Interviewer: The target is an ankyrin repeat domain-containing protein from Verrucomicrobiales: MSSTRPEWYQFRDVLERADFSAASALLEGDSSLLHKENGIGESVLHFLAVENNQPAIEWLHTRGADLNATNKFGTPLLFEMAQLGYRDLLLWLVEHGADPKRKDAQGQRIDEYLAEFDKPEMIEFIKQHITP

The starting nanobody, numbered sequentially along its chain, is: QVQLQESGGGLVQAGGSLRLSCAASGYVFILLWTGWYRQAPGKEREFVAAISMNGRTAYADSVKGRFTISRDNAKNTVYLQMNSLKPEDTAVYYCAAITFGPRRKEYWGQGTQVTVSS

Modelled complex:
């Protein structure tokens, strides 16, 4: 329950169903939608990334969305996607400019972050495919 | 469904302290983070503090150094220790929790009143 902007949900909805023509029209009418947050402080980029919606993330990237953004805890999007186990999206993000060697706000690299969640399989995946 | 029950609000003199609790109950859920928001009369609800699944914390600038969020996983309870309270901290404090998975869900408590007298 917050002062929710209906335009945020409209933008989220068209992207969720991959209606990129409608998404483009909305963004042309209000470019702030790219960064606008909902009532809990999340952009549409973060919301759809947590849902593993790679087509929407790819579209948002072509419109200038910041793939290196952090959440309110200072955790990079890349780290969140790794913790959630989204291997394909993780690879896509690195290929398109997300920095796998950066540190989060607590000074931790991605492997140290993942260790806090007991994710040894993802740590190994990253060593093999991302930061060998 | 997750249910959130706040407690610990009340009337306190400026400079005083209160500890709010947010107890979570419900069938097996994984929470991405739990946090506190507050709403003063005539104002929009604002972020206060949050704690993530792995214990990371975030605070609004207005409360840094005075408020501390913590969690007791055994009790499924999140605490907000509020020290050095000011009259501008007066508000209804709401606990919020966010779940994992598709179509992330927000859960909100009913709110607890905190009143700080000068």
């Amino acid at each position: 329950m917050s002062s929710t902007r209906p335009e945020w949900y409209q933008f989220r909805d068209v992207l969720e169903r991959a209606d990129f023509s409608a998404a483009s029209a909305l963004l042309e009418g209000d470019s702030s939608l790219l960064h606008k947050e909902n009532g809990i402080g999340e952009s549409v980029l973060h919301f759809l990334a947590v849902e593993n919606n790679q087509p929407a993330i790819e579209w948002l990237h072509t419109r200038g969305a910041d793939l290196n953004a952090t959440n309110k805890f200072g955790t990079p999007l890349l780290f969140e996607m790794a913790q959630l186990g989204y291997r394909d999206l993780l690879l896509w993000l690195v290929e398109h400019g997300a920095d796998p060697k950066r540190k989060d706000a607590q000074g931790q690299r991605i492997d140290e972050y993942l260790a806090e969640f007991d994710k040894p399989e993802m740590i190994e995946f990253i060593k093999q495919h991302i930061t060998p | 469904q997750v249910q959130l029950q706040e407690s610990g609000g009340g009337l306190v003199q400026a400079g005083g302290s209160l500890r709010l609790s947010c107890a979570a109950s419900g069938y097996v859920f994984i929470l991405l983070w739990t946090g506190w928001y507050r709403q003063a009369p005539g104002k929009e609800r604002e972020f206060v503090a949050a704690i993530s699944m792995n214990g990371r914390t975030a605070y609004a600038d207005s409360v840094k150094g005075r408020f501390t969020i913590s969690r007791d996983n055994a009790k499924n309870t999140v605490y907000l220790q509020m020290n050095s309270l000011k009259p501008e901290d007066t508000a209804v404090y709401y606990c919020a929790a966010i779940t994992f998975g598709p179509r992330r869900k927000e859960y909100w408590g009913q709110g607890t009143q905190v009143t700080v007298s000068s």

All structures and binding effects discussed here are computed predictions, not measurements. What happens with R103S and E106K in the binder's CDR3?

Designer: Predicted binding is greatly reduced. Binder Arg103 only grazes target Glu51, while Glu106 rests against target Ile40. The mutant has no reliable docked position, so contacts cannot tell us which substitution is responsible. The starting design remains our template.

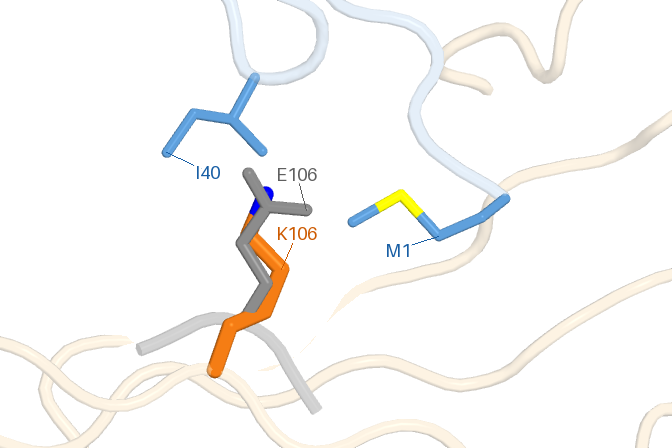
E106K is shown near target Met1 and Ile40, with the old side chain gray, the new one orange and target residues blue. These views use one predicted model apiece and draw its polar contacts as dashes; a bond that most other predictions lack is treated as absent in the text.

Interviewer: What about F100P, in the same loop?

Designer: The modelled interface improves, and this mutant becomes the template. Binder Phe100 lies against target Leu84, whereas proline only brushes Leu84 and Val50. Binder Arg56 also loses contact with target Tyr113. The contacts do not explain the gain, though proline may hold the loop in a suitable shape.

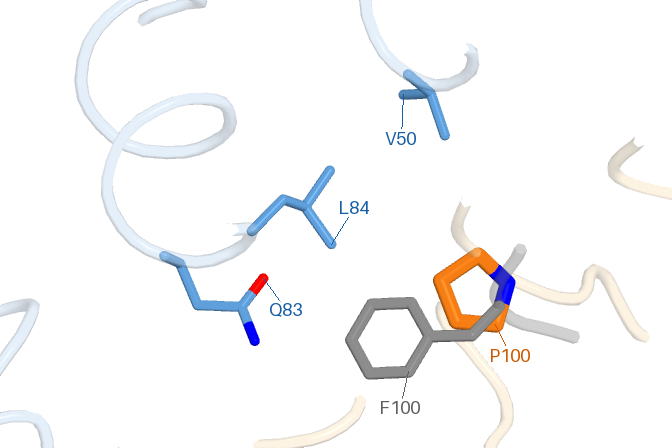
F100P is shown with target Val50, Gln83 and Leu84.

Interviewer: And S52N, in CDR2?

Designer: That mutant is far less likely to bind, by the model. Both side chains meet target Phe73, but binder Arg56 loses its packing there and its hydrogen bond to target Gln106. The larger asparagine may crowd its neighbours, and a new salt bridge from binder Arg103 to target Glu16 does not compensate.

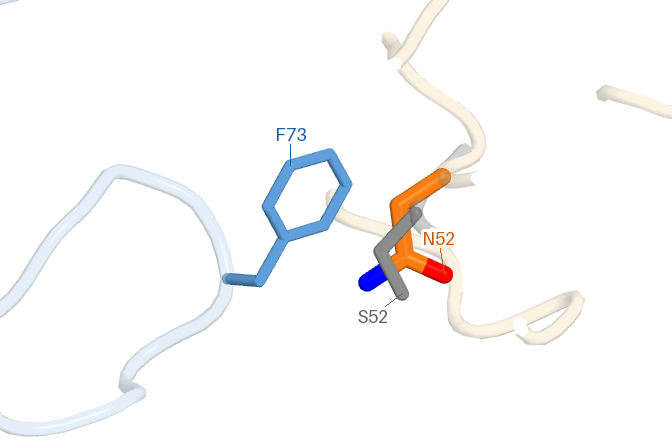
S52N is shown beside target Phe73.

Interviewer: How does A50F fare, also in CDR2?

Designer: It gives a much poorer predicted binder. The new ring touches target Phe73, as alanine does, but binder Arg104 gives up packing against target Phe47 and Glu51 and gains a salt bridge to Glu80. I infer that extra bulk here shifts how the nanobody sits.

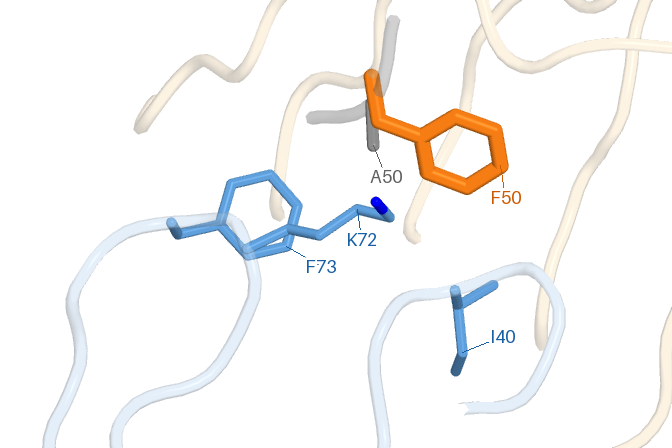
A50F is shown with target Ile40, Lys72 and Phe73.

Interviewer: What does N54I do, further along CDR2?

Designer: The modelled interface deteriorates sharply. Binder Asn54 hydrogen-bonds to target Glu116 and leans on Phe117. Isoleucine keeps the aromatic contact, but its side chain cannot donate a hydrogen bond, which probably accounts for the loss.

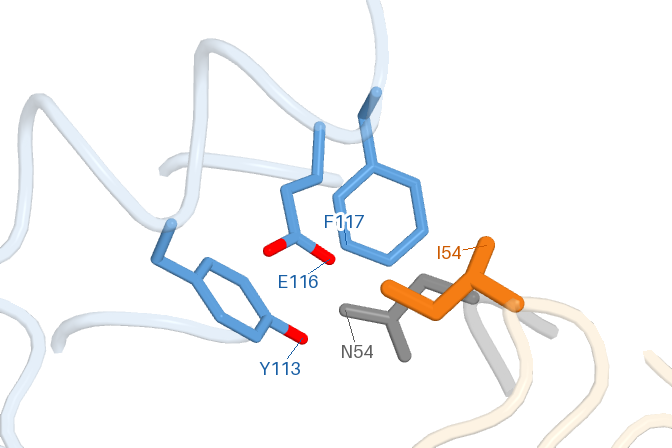
N54I is shown with target Tyr113, Glu116 and Phe117.

Interviewer: And N54G together with P102I in CDR3?

Designer: Predicted binding is strongly reduced. Glycine loses the bond to target Glu116 and scarcely reaches Phe117, while binder residue 102 grazes target Glu51 as either proline or isoleucine. The contacts point toward position 54, but this pair cannot separate the effects.

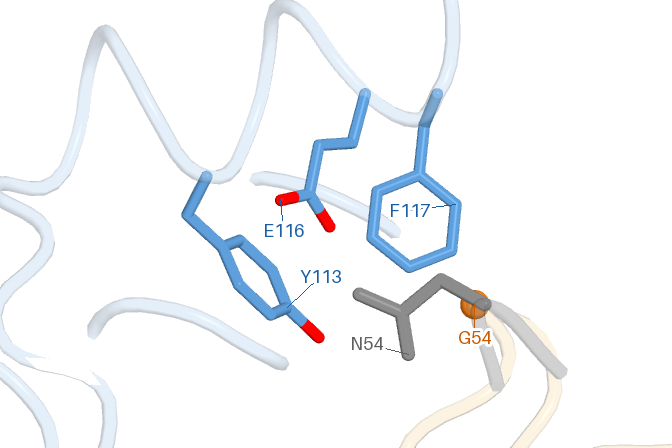
N54G is shown near target Tyr113, Glu116 and Phe117.

Interviewer: What about W33F in CDR1 with R104G in CDR3?

Designer: By the model, this mutant is much less likely to bind, and it cannot be placed with confidence. In the template, binder Trp33 touches target Ile40, Lys72 and Phe73. Binder Arg104 forms a salt bridge with target Glu42 and lies along target Phe47, Val50 and Glu51. Glycine removes both that charge and that packing surface, a plausible cause, although the smaller ring at 33 may contribute.

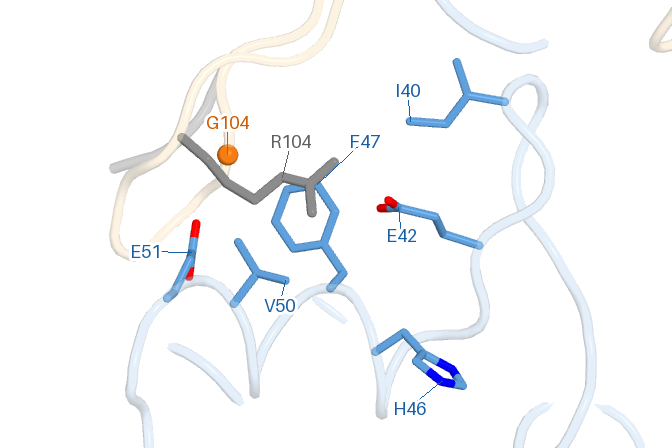
R104G is overlaid on the template's pose, near target Glu42, Phe47, Val50 and Glu51.

Interviewer: Suppose the pair is A58V in CDR2 and R104Y.

Designer: That is a far poorer predicted binder, again without a dependable docked structure. Tyrosine cannot replace the salt bridge to target Glu42, and valine adds bulk where binder Ala58 meets target Lys72 and Phe73. Either could be responsible.

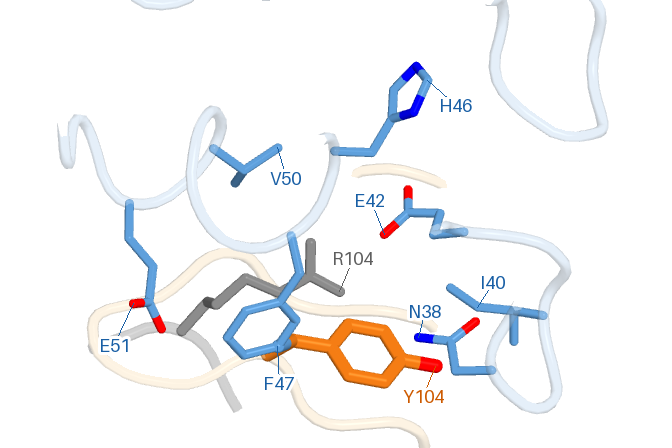
R104Y is shown with target Glu42, Phe47, Val50 and Glu51.

Interviewer: How about R103Y with E106R?

Designer: Predicted binding is reduced. Binder residue 103 still only skims target Glu51. Binder Arg106 trades the contact with target Ile40 for a hydrogen bond to Tyr9, and sits near target Arg5, where like charges may repel. Binder Tyr37 and Ile98 also come away from Ile40, suggesting a loosened hydrophobic patch.

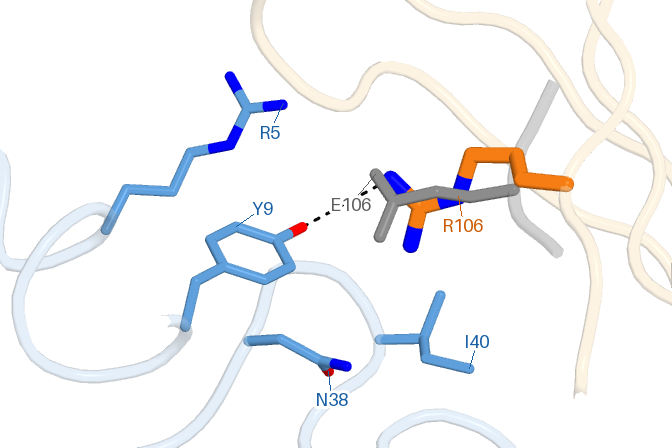
E106R is shown with target Arg5, Tyr9, Asn38 and Ile40.

Interviewer: What does N54G do alone?

Designer: The modelled interface deteriorates greatly. The hydrogen bond to target Glu116 disappears and contact with Phe117 becomes marginal, although binder Arg56 regains target Tyr113. Losing the asparagine side chain is therefore costly even without P102I.

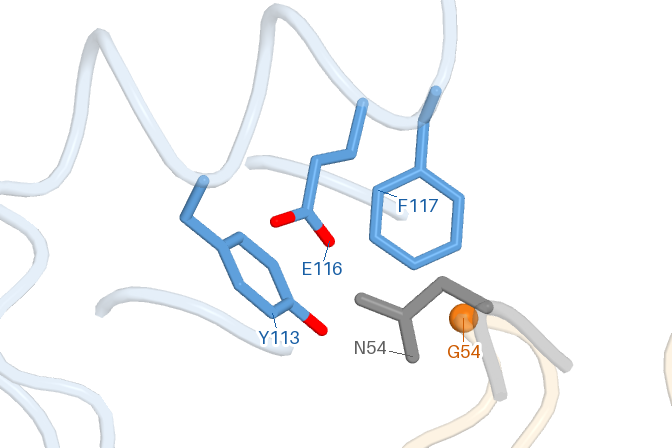
N54G is shown beside target Tyr113, Glu116 and Phe117.

Interviewer: And G55D in CDR2 with P102R?

Designer: Predicted binding is improved, and both substitutions join F100P in the template. Binder residue 55 makes no consistent target contact before or after, and 102 still just brushes target Glu51. Arginine might benefit from that nearby negative charge, but the contacts leave the gain unexplained.

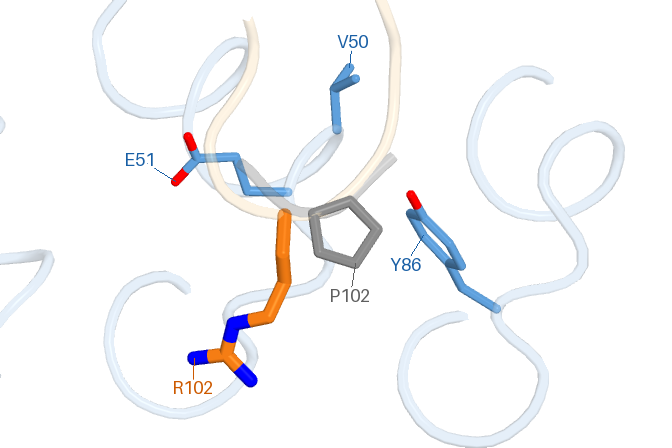
P102R is shown with target Val50, Glu51 and Tyr86.

Interviewer: What comes of S52Q with N54F?

Designer: The mutant is far less likely to bind, by the model. The new side chains still reach target Phe73 and Phe117, respectively, but the bond from position 54 to target Glu116 is gone. Binder Arg56 also stops packing against target Phe73 and Gln106. Both losses echo earlier single substitutions at these positions.

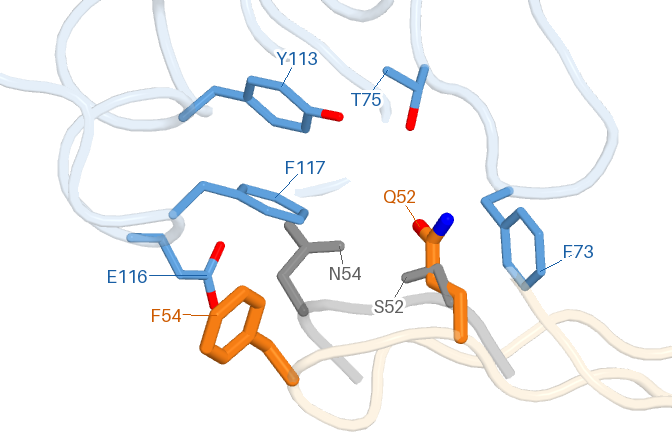
N54F and S52Q are shown with target Phe73, Glu116 and Phe117.

Interviewer: What about W33D with I98N in CDR3?

Designer: This is a better predicted binder, and it becomes the template. Binder Asp33 gives up target Ile40 but keeps Phe73 and forms a salt bridge with Lys72, which may outweigh its closeness to the acidic target Glu42. Binder Asn98 retains the contact with target Ile40. Elsewhere, the backbone of binder Arg103 gains a hydrogen bond to target Glu51, while binder Tyr37 loses one to the Ile40 backbone. Neither substitution can take the credit alone.

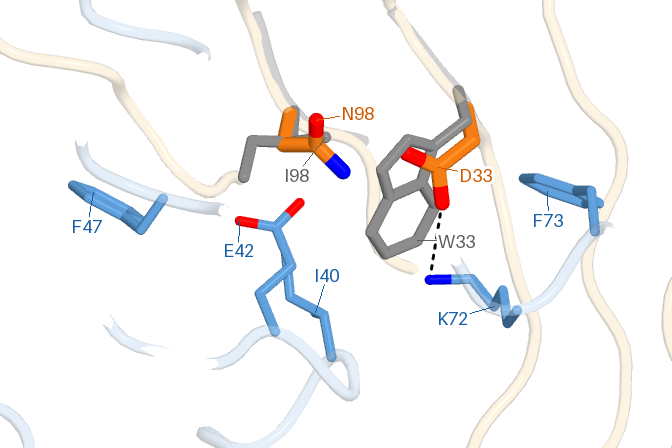
W33D and I98N are shown with target Ile40, Glu42, Lys72 and Phe73.

Interviewer: How does N54H fare?

Designer: Predicted binding is sharply reduced. Histidine stays against target Phe117 but misses the hydrogen bond to Glu116, and binder Asp33 loses its contacts with target Lys72 and Phe73. Polarity alone seems insufficient, so asparagine's geometry probably matters.

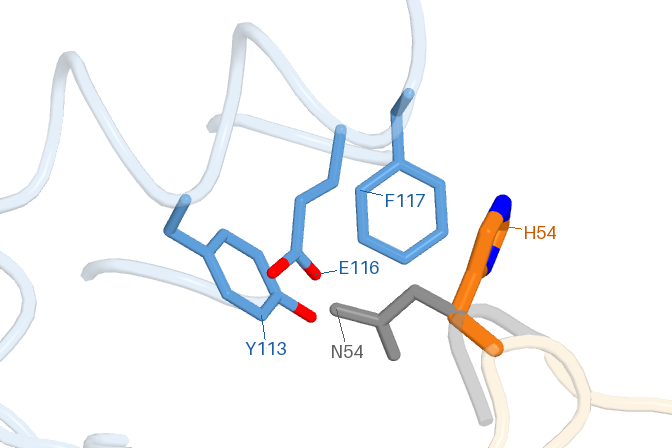
N54H is shown with target Tyr113, Glu116 and Phe117.

Interviewer: And R102Y with E106W?

Designer: The modelled interface deteriorates severely. In this template, binder Glu106 hydrogen-bonds to target Tyr9 and Asn38 while touching Ile40, and tryptophan keeps only the Ile40 contact. Binder residue 102 remains at the fringe of target Glu51, but binder Arg103 and Arg104 lose hydrogen bonds to target Glu51 and the target Phe47 backbone, respectively. Together, the substitutions appear to unsettle CDR3.

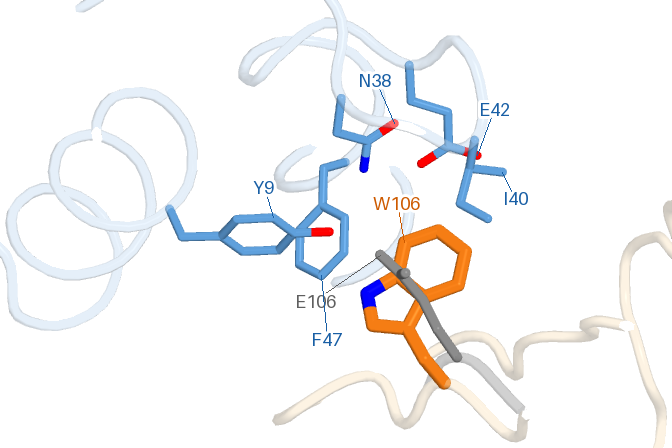
E106W is shown with target Tyr9, Asn38 and Ile40.

Interviewer: What happens with N54G and R103G together?

Designer: That gives a poorer predicted binder. Binder Gly54 again loses the bond to target Glu116. Binder Gly103 keeps the backbone bond to target Glu51, which needs no side chain. The drop is milder than with N54G alone, but the template differs too, so R103G may not be the reason.

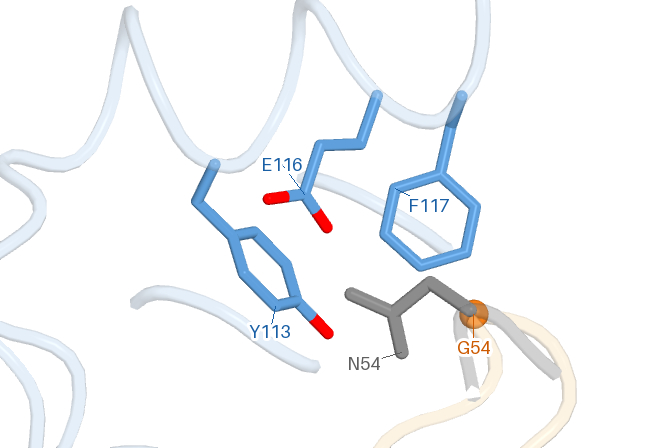
N54G is shown alongside target Tyr113, Glu116 and Phe117.

Interviewer: Which design comes out best overall?

Designer: The template carrying W33D, G55D, I98N, F100P and P102R is a far better predicted binder than the start, with a confidently modelled interface. Its sequence is: QVQLQESGGGLVQAGGSLRLSCAASGYVFILLDTGWYRQAPGKEREFVAAISMNDRTAYADSVKGRFTISRDNAKNTVYLQMNSLKPEDTAVYYCAANTPGRRRKEYWGQGTQVTVSS

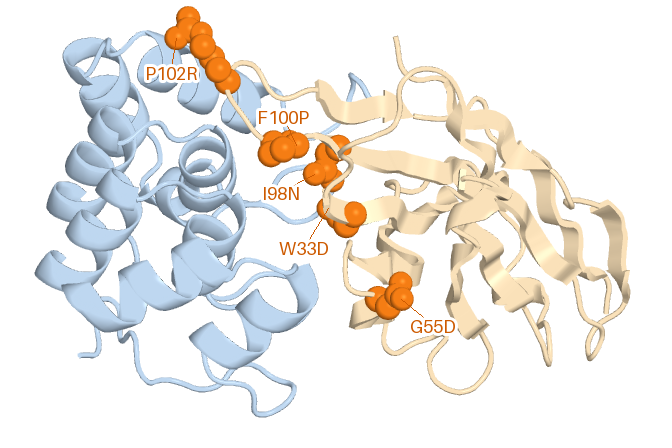
The final complex shows the target in pale blue and the binder in pale orange, with side chains that differ from the start as orange spheres.

Interviewer: So what does this target want from a binder?

Designer: The predictions favor well-placed polar groups around the target's hydrophobic residues. The clearest case is binder Asn54, which meets target Glu116 and Phe117. Binder Arg56, never substituted, forms salt bridges with target Asp104 and Glu116. Small side chains at binder positions 50 and 52, and perhaps 58, suit target Phe73, and proline is preferred to phenylalanine at binder position 100.

With less certainty, because the substitutions come in pairs, the predictions favor binder Arg104 facing target Glu42, binder Glu106 facing target Tyr9 and Asn38, and binder Asp33 facing target Lys72. They also favor binder Asn98 alongside Asp33, and Asp55 together with Arg102. They argue against replacing Asn54, adding bulk beside target Phe73, removing the arginine at 104, or putting a positive or large aromatic side chain at 106.